Mutating a nanobody against a bacterial glyoxalase

The target was a bacterial glyoxalase, or possibly one domain of it, with this sequence: MIAGLHHVQITIPTGTEEEAINFYCNCLQLSLEPRPDSLADRGGFWLNAGDRNIHVGVEDGINRHASKAHVAYRVFNLETCRKQLESQQVETLAGVSIPGVKRLECRDPFGNRVELVEDPRMG

The starting binder was a nanobody of 123 residues: QVQLQESGGGLVQAGGSLRLSCAASERLSDKYSVGWFRQAPGREREFLAQITLRGGIPYYAESVKDRTTISRDNAKNTVYLEMNNLNADDTGIYFCAASQRLYTDRPEKYDYWGQGTQVTVSS

This is the structural model for those sequences.
């Protein structure tokens, strides 16, 4: 039976790894996660998102802006994240209000939807 | 063969800053990234930062990101490392290195290495 979430995968277009690292690592402050040498010749990379990894694969021909699929990331302080995103000219949206939940949405440079949710337990 | 040469080391007072240069003997392909490592006496080499030559996208080790800047000048075939607020723990030999990996903090994945420049932080 399923014991929990192990990792998630998102995709980016071929040849856009620098832009993705700039967004996810420099803007969102995730860390790169080393991949096994057996994957060294493939495009993409792995990210450490705290308790789980994100696998960033390469995929062309996808209309990411049209998709509802996304990853929601837990953050320590939503307002700090909003200011960081806005300082990098990333548009943020409040999204649908959920009682007791502080959240926002944005898009990565390729159209992937990104949700940020403040989680007080992270501290 | 490409040769890397660090410069700008020496004696620095605690609380001061350093600026190191890494000059390549000839233009590296824009597929390369240039990283900085340091090695304190009796310790293993520690990754500090990497910058891509194509897009100039930096990536920093968490331990130093708040006081470190890596930059590049492709016209001069030179990469720079600036670090502020130095303390005794920053004493060591600083190396630049080049890799075809977009990101790696593993020294064995770097193809070319400089000989190193000594930085000594005194009170």
């Amino acid at each position: 039976m399923i014991a929990g979430l192990h990792h998630v995968q998102i995709t980016i277009p071929t040849g856009t790894e620098e832009e993705a690292i700039n967004f996810y690592c420099n803007c969102l402050q995730l860390s790169l996660e080393p991949r096994p040498d057996s994957l060294a010749d493939r495009g993409g990379f792995w990210l450490n998102a705290g308790d789980r990894n994100i696998h960033v694969g390469v995929e062309d021909g996808i209309n990411r802006h049209a998709s509802k699929a996304h990853v929601a990331y837990r953050v320590f302080n939503l307002e700090t994240c909003r200011k960081q995103l806005e300082s990098q000219q990333v548009e943020t949206l409040a999204g649908v209000s959920i009682p007791g939940v502080k959240r926002l949405e944005c898009r990565d440079p390729f159209g992937n939807r990104v949700e940020l949710v403040e989680d007080p337990r992270m501290g | 063969q490409v040769q890397l040469q660090e410069s700008g080391g020496g004696l620095v007072q605690a609380g001061g800053s350093l600026r190191l240069s890494c000059a390549a003997s000839e233009r590296l392909s824009d597929k390369y990234s240039v990283g900085w490592f340091r090695q304190a006496p009796g310790r293993e080499r520690e990754f500090l930062a990497q910058i891509t030559l194509r897009g100039g996208i930096p990536y920093y080790a968490e331990s130093v990101k708040d006081r470190t800047t890596i930059s590049r000048d492709n016209a001069k075939n030179t990469v720079y490392l600036e670090m502020n607020n130095l303390n005794a723990d920053d004493t060591g030999i600083y190396f630049c290195a080049a890799s075809q990996r977009l990101y790696t903090d593993r020294p064995e994945k770097y193809d070319y290495w400089g000989q190193g420049t000594q930085v000594t932080v005194s009170s």

Residues are numbered sequentially along each chain, not by an antibody scheme. The site on the target included a helical stretch bearing the acidic E17, E18 and E19, followed by I21, N22, C25 and N26. Nearby lay L32 and P34 in a loop, D37 in a helix and F45 in a strand. All structures and statements about binding here came from computer predictions, not from measurements.

At the start, the binder's CDR2 loop surrounded target E18 with T52, R54, G55 and I57, while binder Y59 lay against target C25 and L32. In CDR3, L102 and Y103 supplied nonpolar contacts, and R106 and K109 formed salt bridges with target D37. Each mutant was made from, and compared with, the best design so far, called the parent.

The first mutant changed CDR3: L to F at position 102, Y to V at 103 and D to P at 105. Predicted affinity rose sharply. Binder L102 had rested on target E17, E18 and I21, whereas the broader phenylalanine lay against E17, I21 and F45. V103 gave up the tyrosine's contact with target L32, but P105 now covered that leucine, where the aspartate had made no steady contact. Binder Y59 also reached target I21. A better fit to the nonpolar surface was a plausible cause, though no one mutation could be credited. This mutant became the parent.

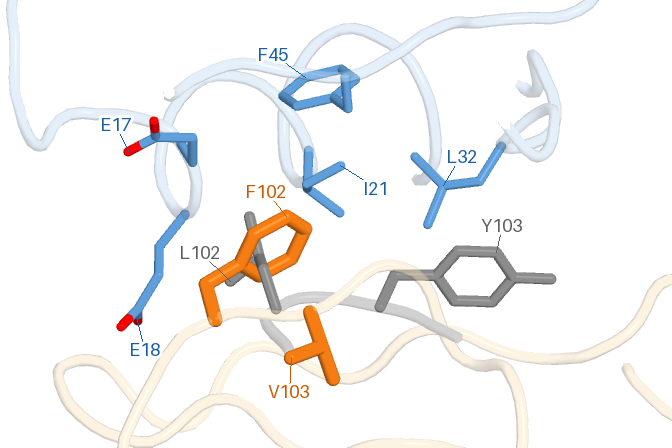
L to F at 102 and Y to V at 103 are shown near target E17, E18, I21, L32 and F45, with old side chains gray, new ones orange and target residues blue. These views use one predicted model apiece and draw its polar contacts as dashes; only those that persist from model to model count as bonds in the text.

The next mutant combined L to F at position 53 in CDR2 with F to G at 102 and P to R at 105. It was predicted to bind far more weakly, and no reliable complex emerged. Binder L53 had only grazed target E18, but F102 and P105 had covered nonpolar side chains. Glycine removed the aromatic ring, and arginine introduced a charge where proline had met target L32; either could have been costly. The parent was kept.

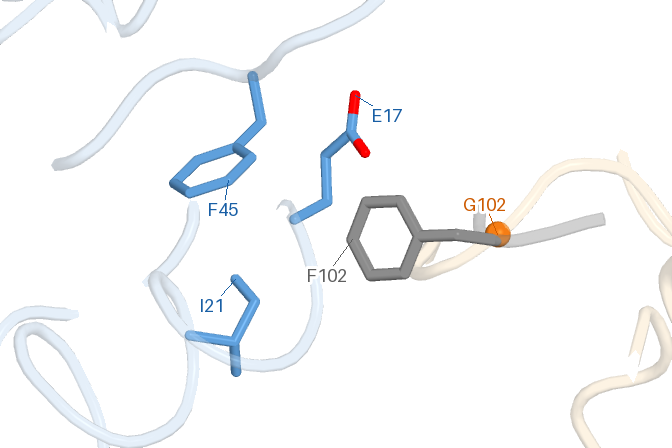
F to G at 102 is laid onto the parent's pose beside target E17, I21 and F45.

Another mutant carried T to D at position 52, G to M at 55 and F to Y at 102. Predicted affinity fell steeply, with no dependable model of the complex. Binder T52 had hydrogen-bonded to target E18, as had the backbone of G55. An aspartate at 52 would probably repel that glutamate, while tyrosine at 102 brought a polar hydroxyl toward target I21 and F45. These effects could not be separated, and the mutant was dropped.

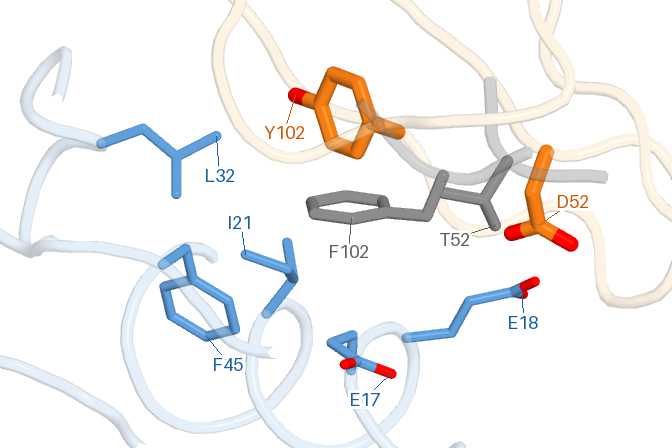
F to Y at 102 and T to D at 52 are laid onto the parent's pose near target E17, E18, I21, L32 and F45.

A single mutation followed, R to F at position 54 in CDR2. The mutant was predicted to bind much more weakly and had no convincing placement on the target. The arginine had formed a salt bridge with target E19 and a hydrogen bond to the backbone of target G15, while its own backbone bonded to E18. A phenyl ring offers neither charge nor a hydrogen-bond donor, which suggested that this acidic corner needed a polar, positive partner. R54 stayed.

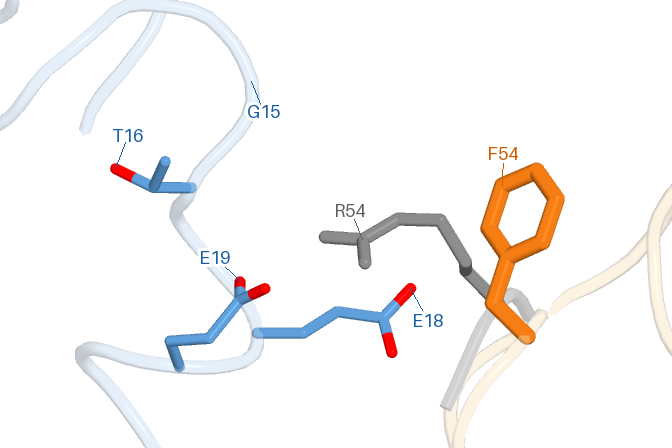
R to F at 54 is laid onto the parent's pose beside target G15, T16, E18 and E19.

L to A at position 53 was then joined with Y to F at 59 and F to Y at 102. There was a large fall in predicted affinity, and the binding arrangement was uncertain. Binder Y59 had touched target I21, C25 and L32 and hydrogen-bonded to the L32 backbone. This mutant removed its hydroxyl, added one to the ring at 102 and shortened the peripheral side chain at 53. Blame could not be assigned among them, and none was retained.

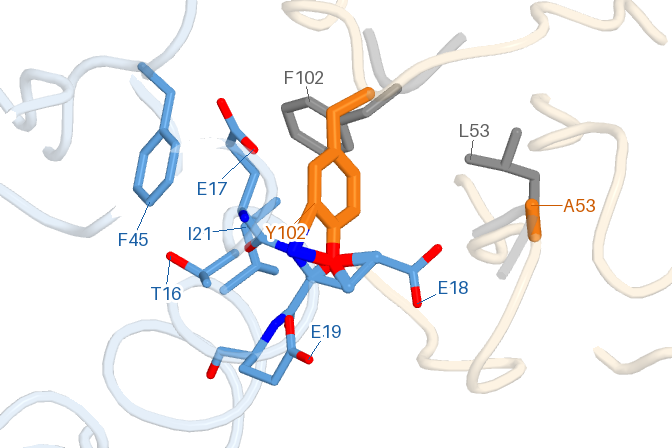
F to Y at 102 and L to A at 53 appear with target T16, E17, E18, E19, I21 and F45.

In CDR1, D to S at position 30 left predicted affinity about the same. Neither side chain held a steady contact with the target, so removing the charge apparently mattered little. Binder F102 picked up a contact with target L32 without evident benefit, and the parent remained in place.

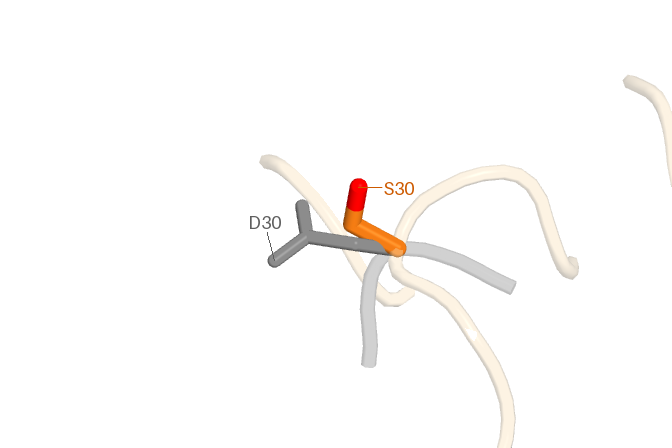
D to S at binder position 30 is shown, with no target residue close enough to draw.

D to S at position 30 was next combined with G to L at 55 and G to S at 56. This mutant was predicted to bind more tightly. Binder L55 preserved the glycine's backbone hydrogen bond to target E18 and added packing against E18 and E19, whose methylene groups can support a nonpolar side chain. S30 and S56 only brushed E18. Elsewhere, binder R101 gained a salt bridge with target D41, and binder Y59 lost touch with target I21. Since the mutation at 30 had been neutral alone, the CDR2 pair was the likelier source of the gain. All three mutations entered the new parent.

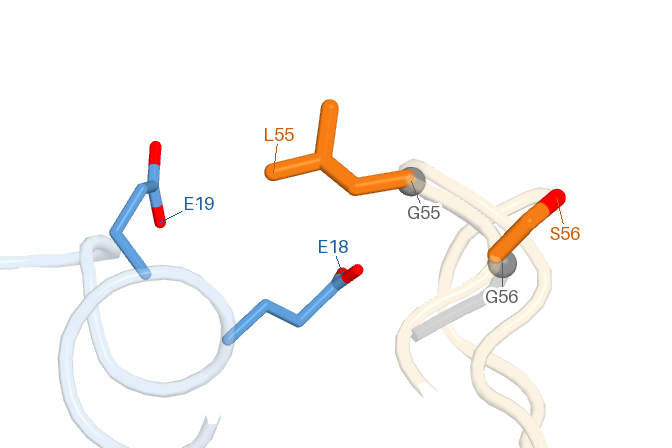
G to L at 55 and G to S at 56 are shown next to target E18 and E19.

The following mutant had L to H at position 55, I to V at 57 and F to G at 102. Predicted affinity dropped a long way, and no trustworthy complex was obtained. In the parent, binder L55 had lain on target E18 and E19, I57 on E18 and N22, and F102 on I21. Each replacement was smaller or more polar, so a combined loss of packing was a reasonable inference. The mutant was set aside.

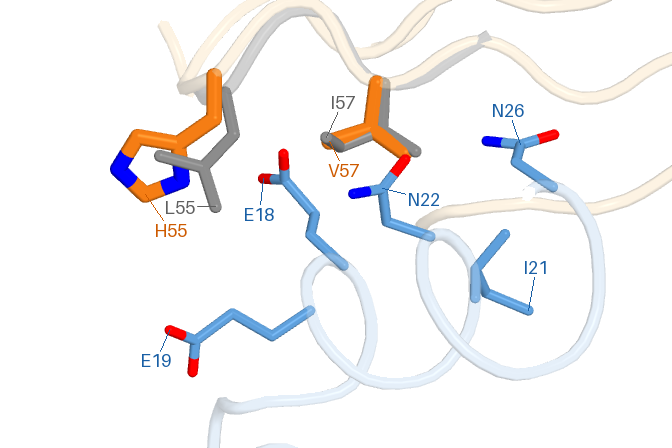
I to V at 57 and L to H at 55 appear beside target E18, E19, I21, N22 and N26.

With S to A at position 30, predicted affinity was essentially unchanged. Alanine, like serine, merely skimmed target E18, consistent with a tolerant position at the rim of the interface. Serine was kept.

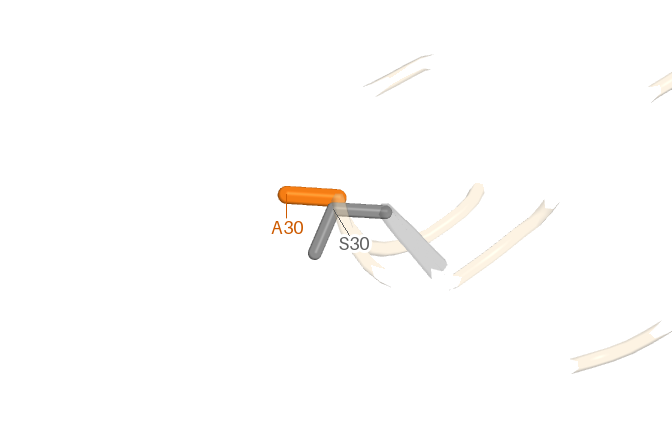
S to A at binder position 30 is shown, with no target residue near enough to include.

R to S at position 54, Y to P at 59 and F to W at 102 together gave a mutant predicted to bind far more weakly. Its position on the target could not be established. Serine could not replace the arginine's salt bridges with target E18 and E19, and proline lacked the tyrosine's reach toward target C25 and L32. Those losses could have sufficed, so little was learned about the larger ring at 102, where phenylalanine had met target I21. The parent stood.

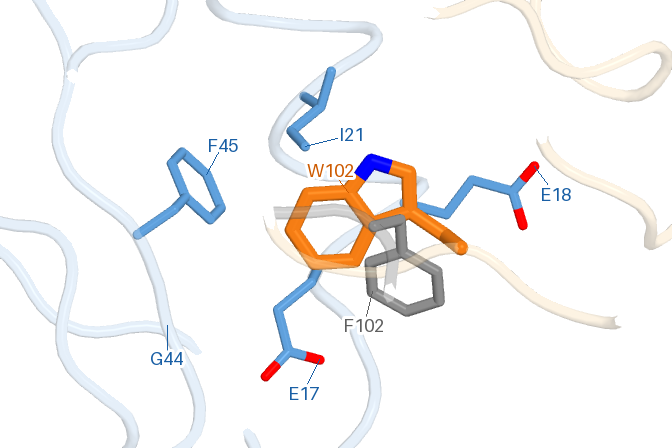
F to W at 102 is shown among target E17, E18, I21, G44 and F45.

A charge reversal in CDR3, R to D at position 101, raised predicted affinity. The arginine's salt bridge with target D41 disappeared, and the aspartate made no steady contact of its own, so the local contacts did not explain the gain. However, binder V103 now packed against target F45 and binder P105 against target L32. The loop may have settled better onto the nonpolar surface once the salt bridge was released. This mutant became the parent.

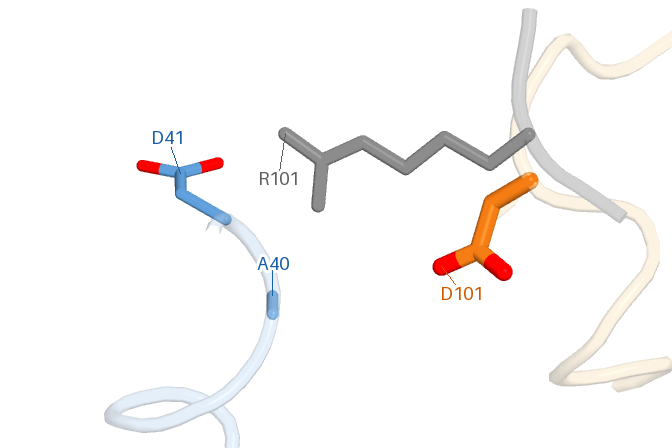
R to D at 101 is shown near target A40 and D41.

Y to F at position 59 was then made alone, and predicted affinity fell sharply. The ring still lay against target C25 and L32, but the hydrogen bond to the L32 backbone was gone, as was the contact with I21. Binder P105 also left target L32, although binder V103 gained a contact with target I21. Because only a hydroxyl had been removed, its hydrogen bond probably anchored this part of the interface. Tyrosine was retained.

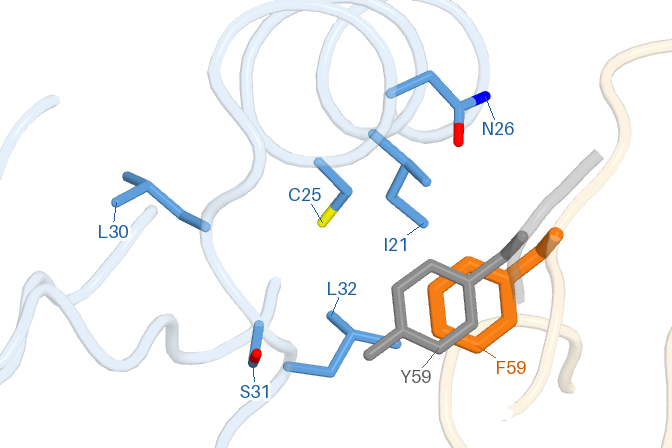
Y to F at 59 appears with target I21, C25, N26, L30, S31 and L32.

Another mutant restored the starting residues through F to L at position 102, V to Y at 103 and P to D at 105. It was predicted to bind much more weakly. Binder F102 had spanned target E17, E18 and I21, but leucine met only E18. Y103 lay on I21 and L32 instead of the valine's E17 and F45, and D105 lost the proline's contact with L32. This supported the value of the three parental residues as a set, and they stayed.

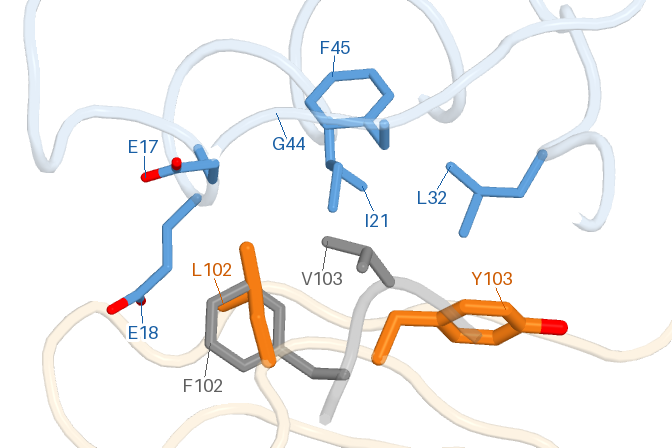
V to Y at 103 and F to L at 102 are shown near target E17, E18, I21, L32, G44 and F45.

L to Y at position 55 was combined with Y to W at 59 and R to L at 106. Predicted affinity fell heavily, leaving no credible bound model. Tryptophan lacked the hydroxyl that binder Y59 had apparently offered to the target L32 backbone. The mutant also put a bulkier ring where L55 had met target E18 and E19, and removed the arginine that had rested on target P34. Any of these might have contributed, and none was carried forward.

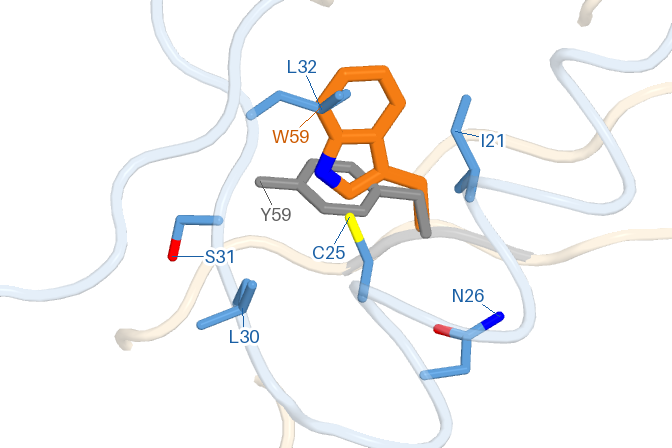
Y to W at 59 is laid onto the parent's pose beside target I21, C25, N26, L30, S31 and L32.

With V to W at position 103, the nanobody was predicted to bind far more weakly. Tryptophan kept the valine's contacts with target E17 and F45, reached I21 and hydrogen-bonded to the backbone of G44. These added contacts did not account for the loss. The large ring may have strained the loop's fit, an idea compatible with the results for mutants carrying tyrosine there. Valine was kept.

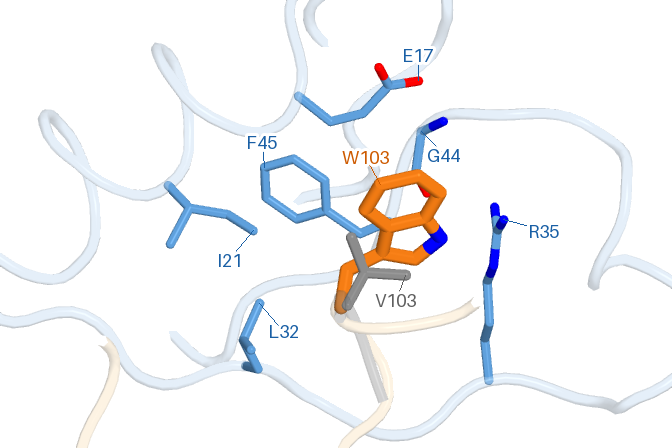
V to W at 103 is shown among target E17, I21, L32, R35, G44 and F45.

The best design overall was the parent obtained with R to D at position 101. It carried S30, L55, S56, D101, F102, V103 and P105 in place of the starting residues. It was predicted to bind far more tightly than the starting nanobody, with a confidently modelled interface.

Its sequence was: QVQLQESGGGLVQAGGSLRLSCAASERLSSKYSVGWFRQAPGREREFLAQITLRLSIPYYAESVKDRTTISRDNAKNTVYLEMNNLNADDTGIYFCAASQDFVTPRPEKYDYWGQGTQVTVSS

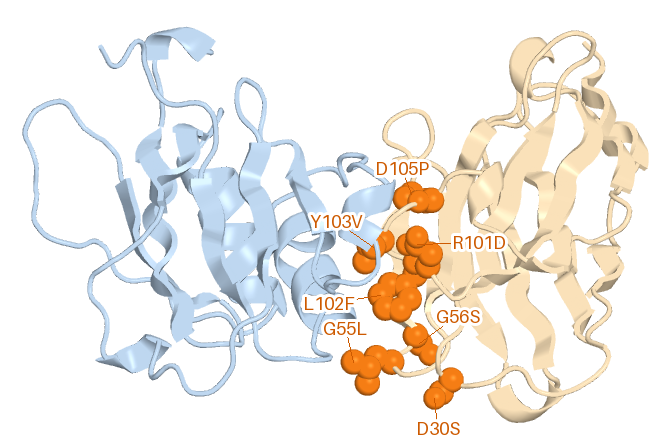
The whole final complex is shown with the target pale blue, the binder pale orange and side chains that differ from the start as orange spheres.

Against this target, the predictions favored a CDR2 that met the acidic E18 and E19 with the binder's positive R54, hydrogen-bonding T52 and aliphatic L55 and I57. They favored tyrosine at 59, with its ring on target I21, C25 and L32 and its hydroxyl available to the L32 backbone. In CDR3, they preferred phenylalanine at 102, a compact valine at 103 and proline at 105, together covering target I21, F45 and L32. Binder K109 paired with target D37 but was never varied. Aspartate was preferred to arginine at 101, and position 30 was tolerant. The clearest changes to avoid were replacing the charged R54 with a nonpolar ring, removing the hydroxyl at 59 and placing a bulky tryptophan at 103.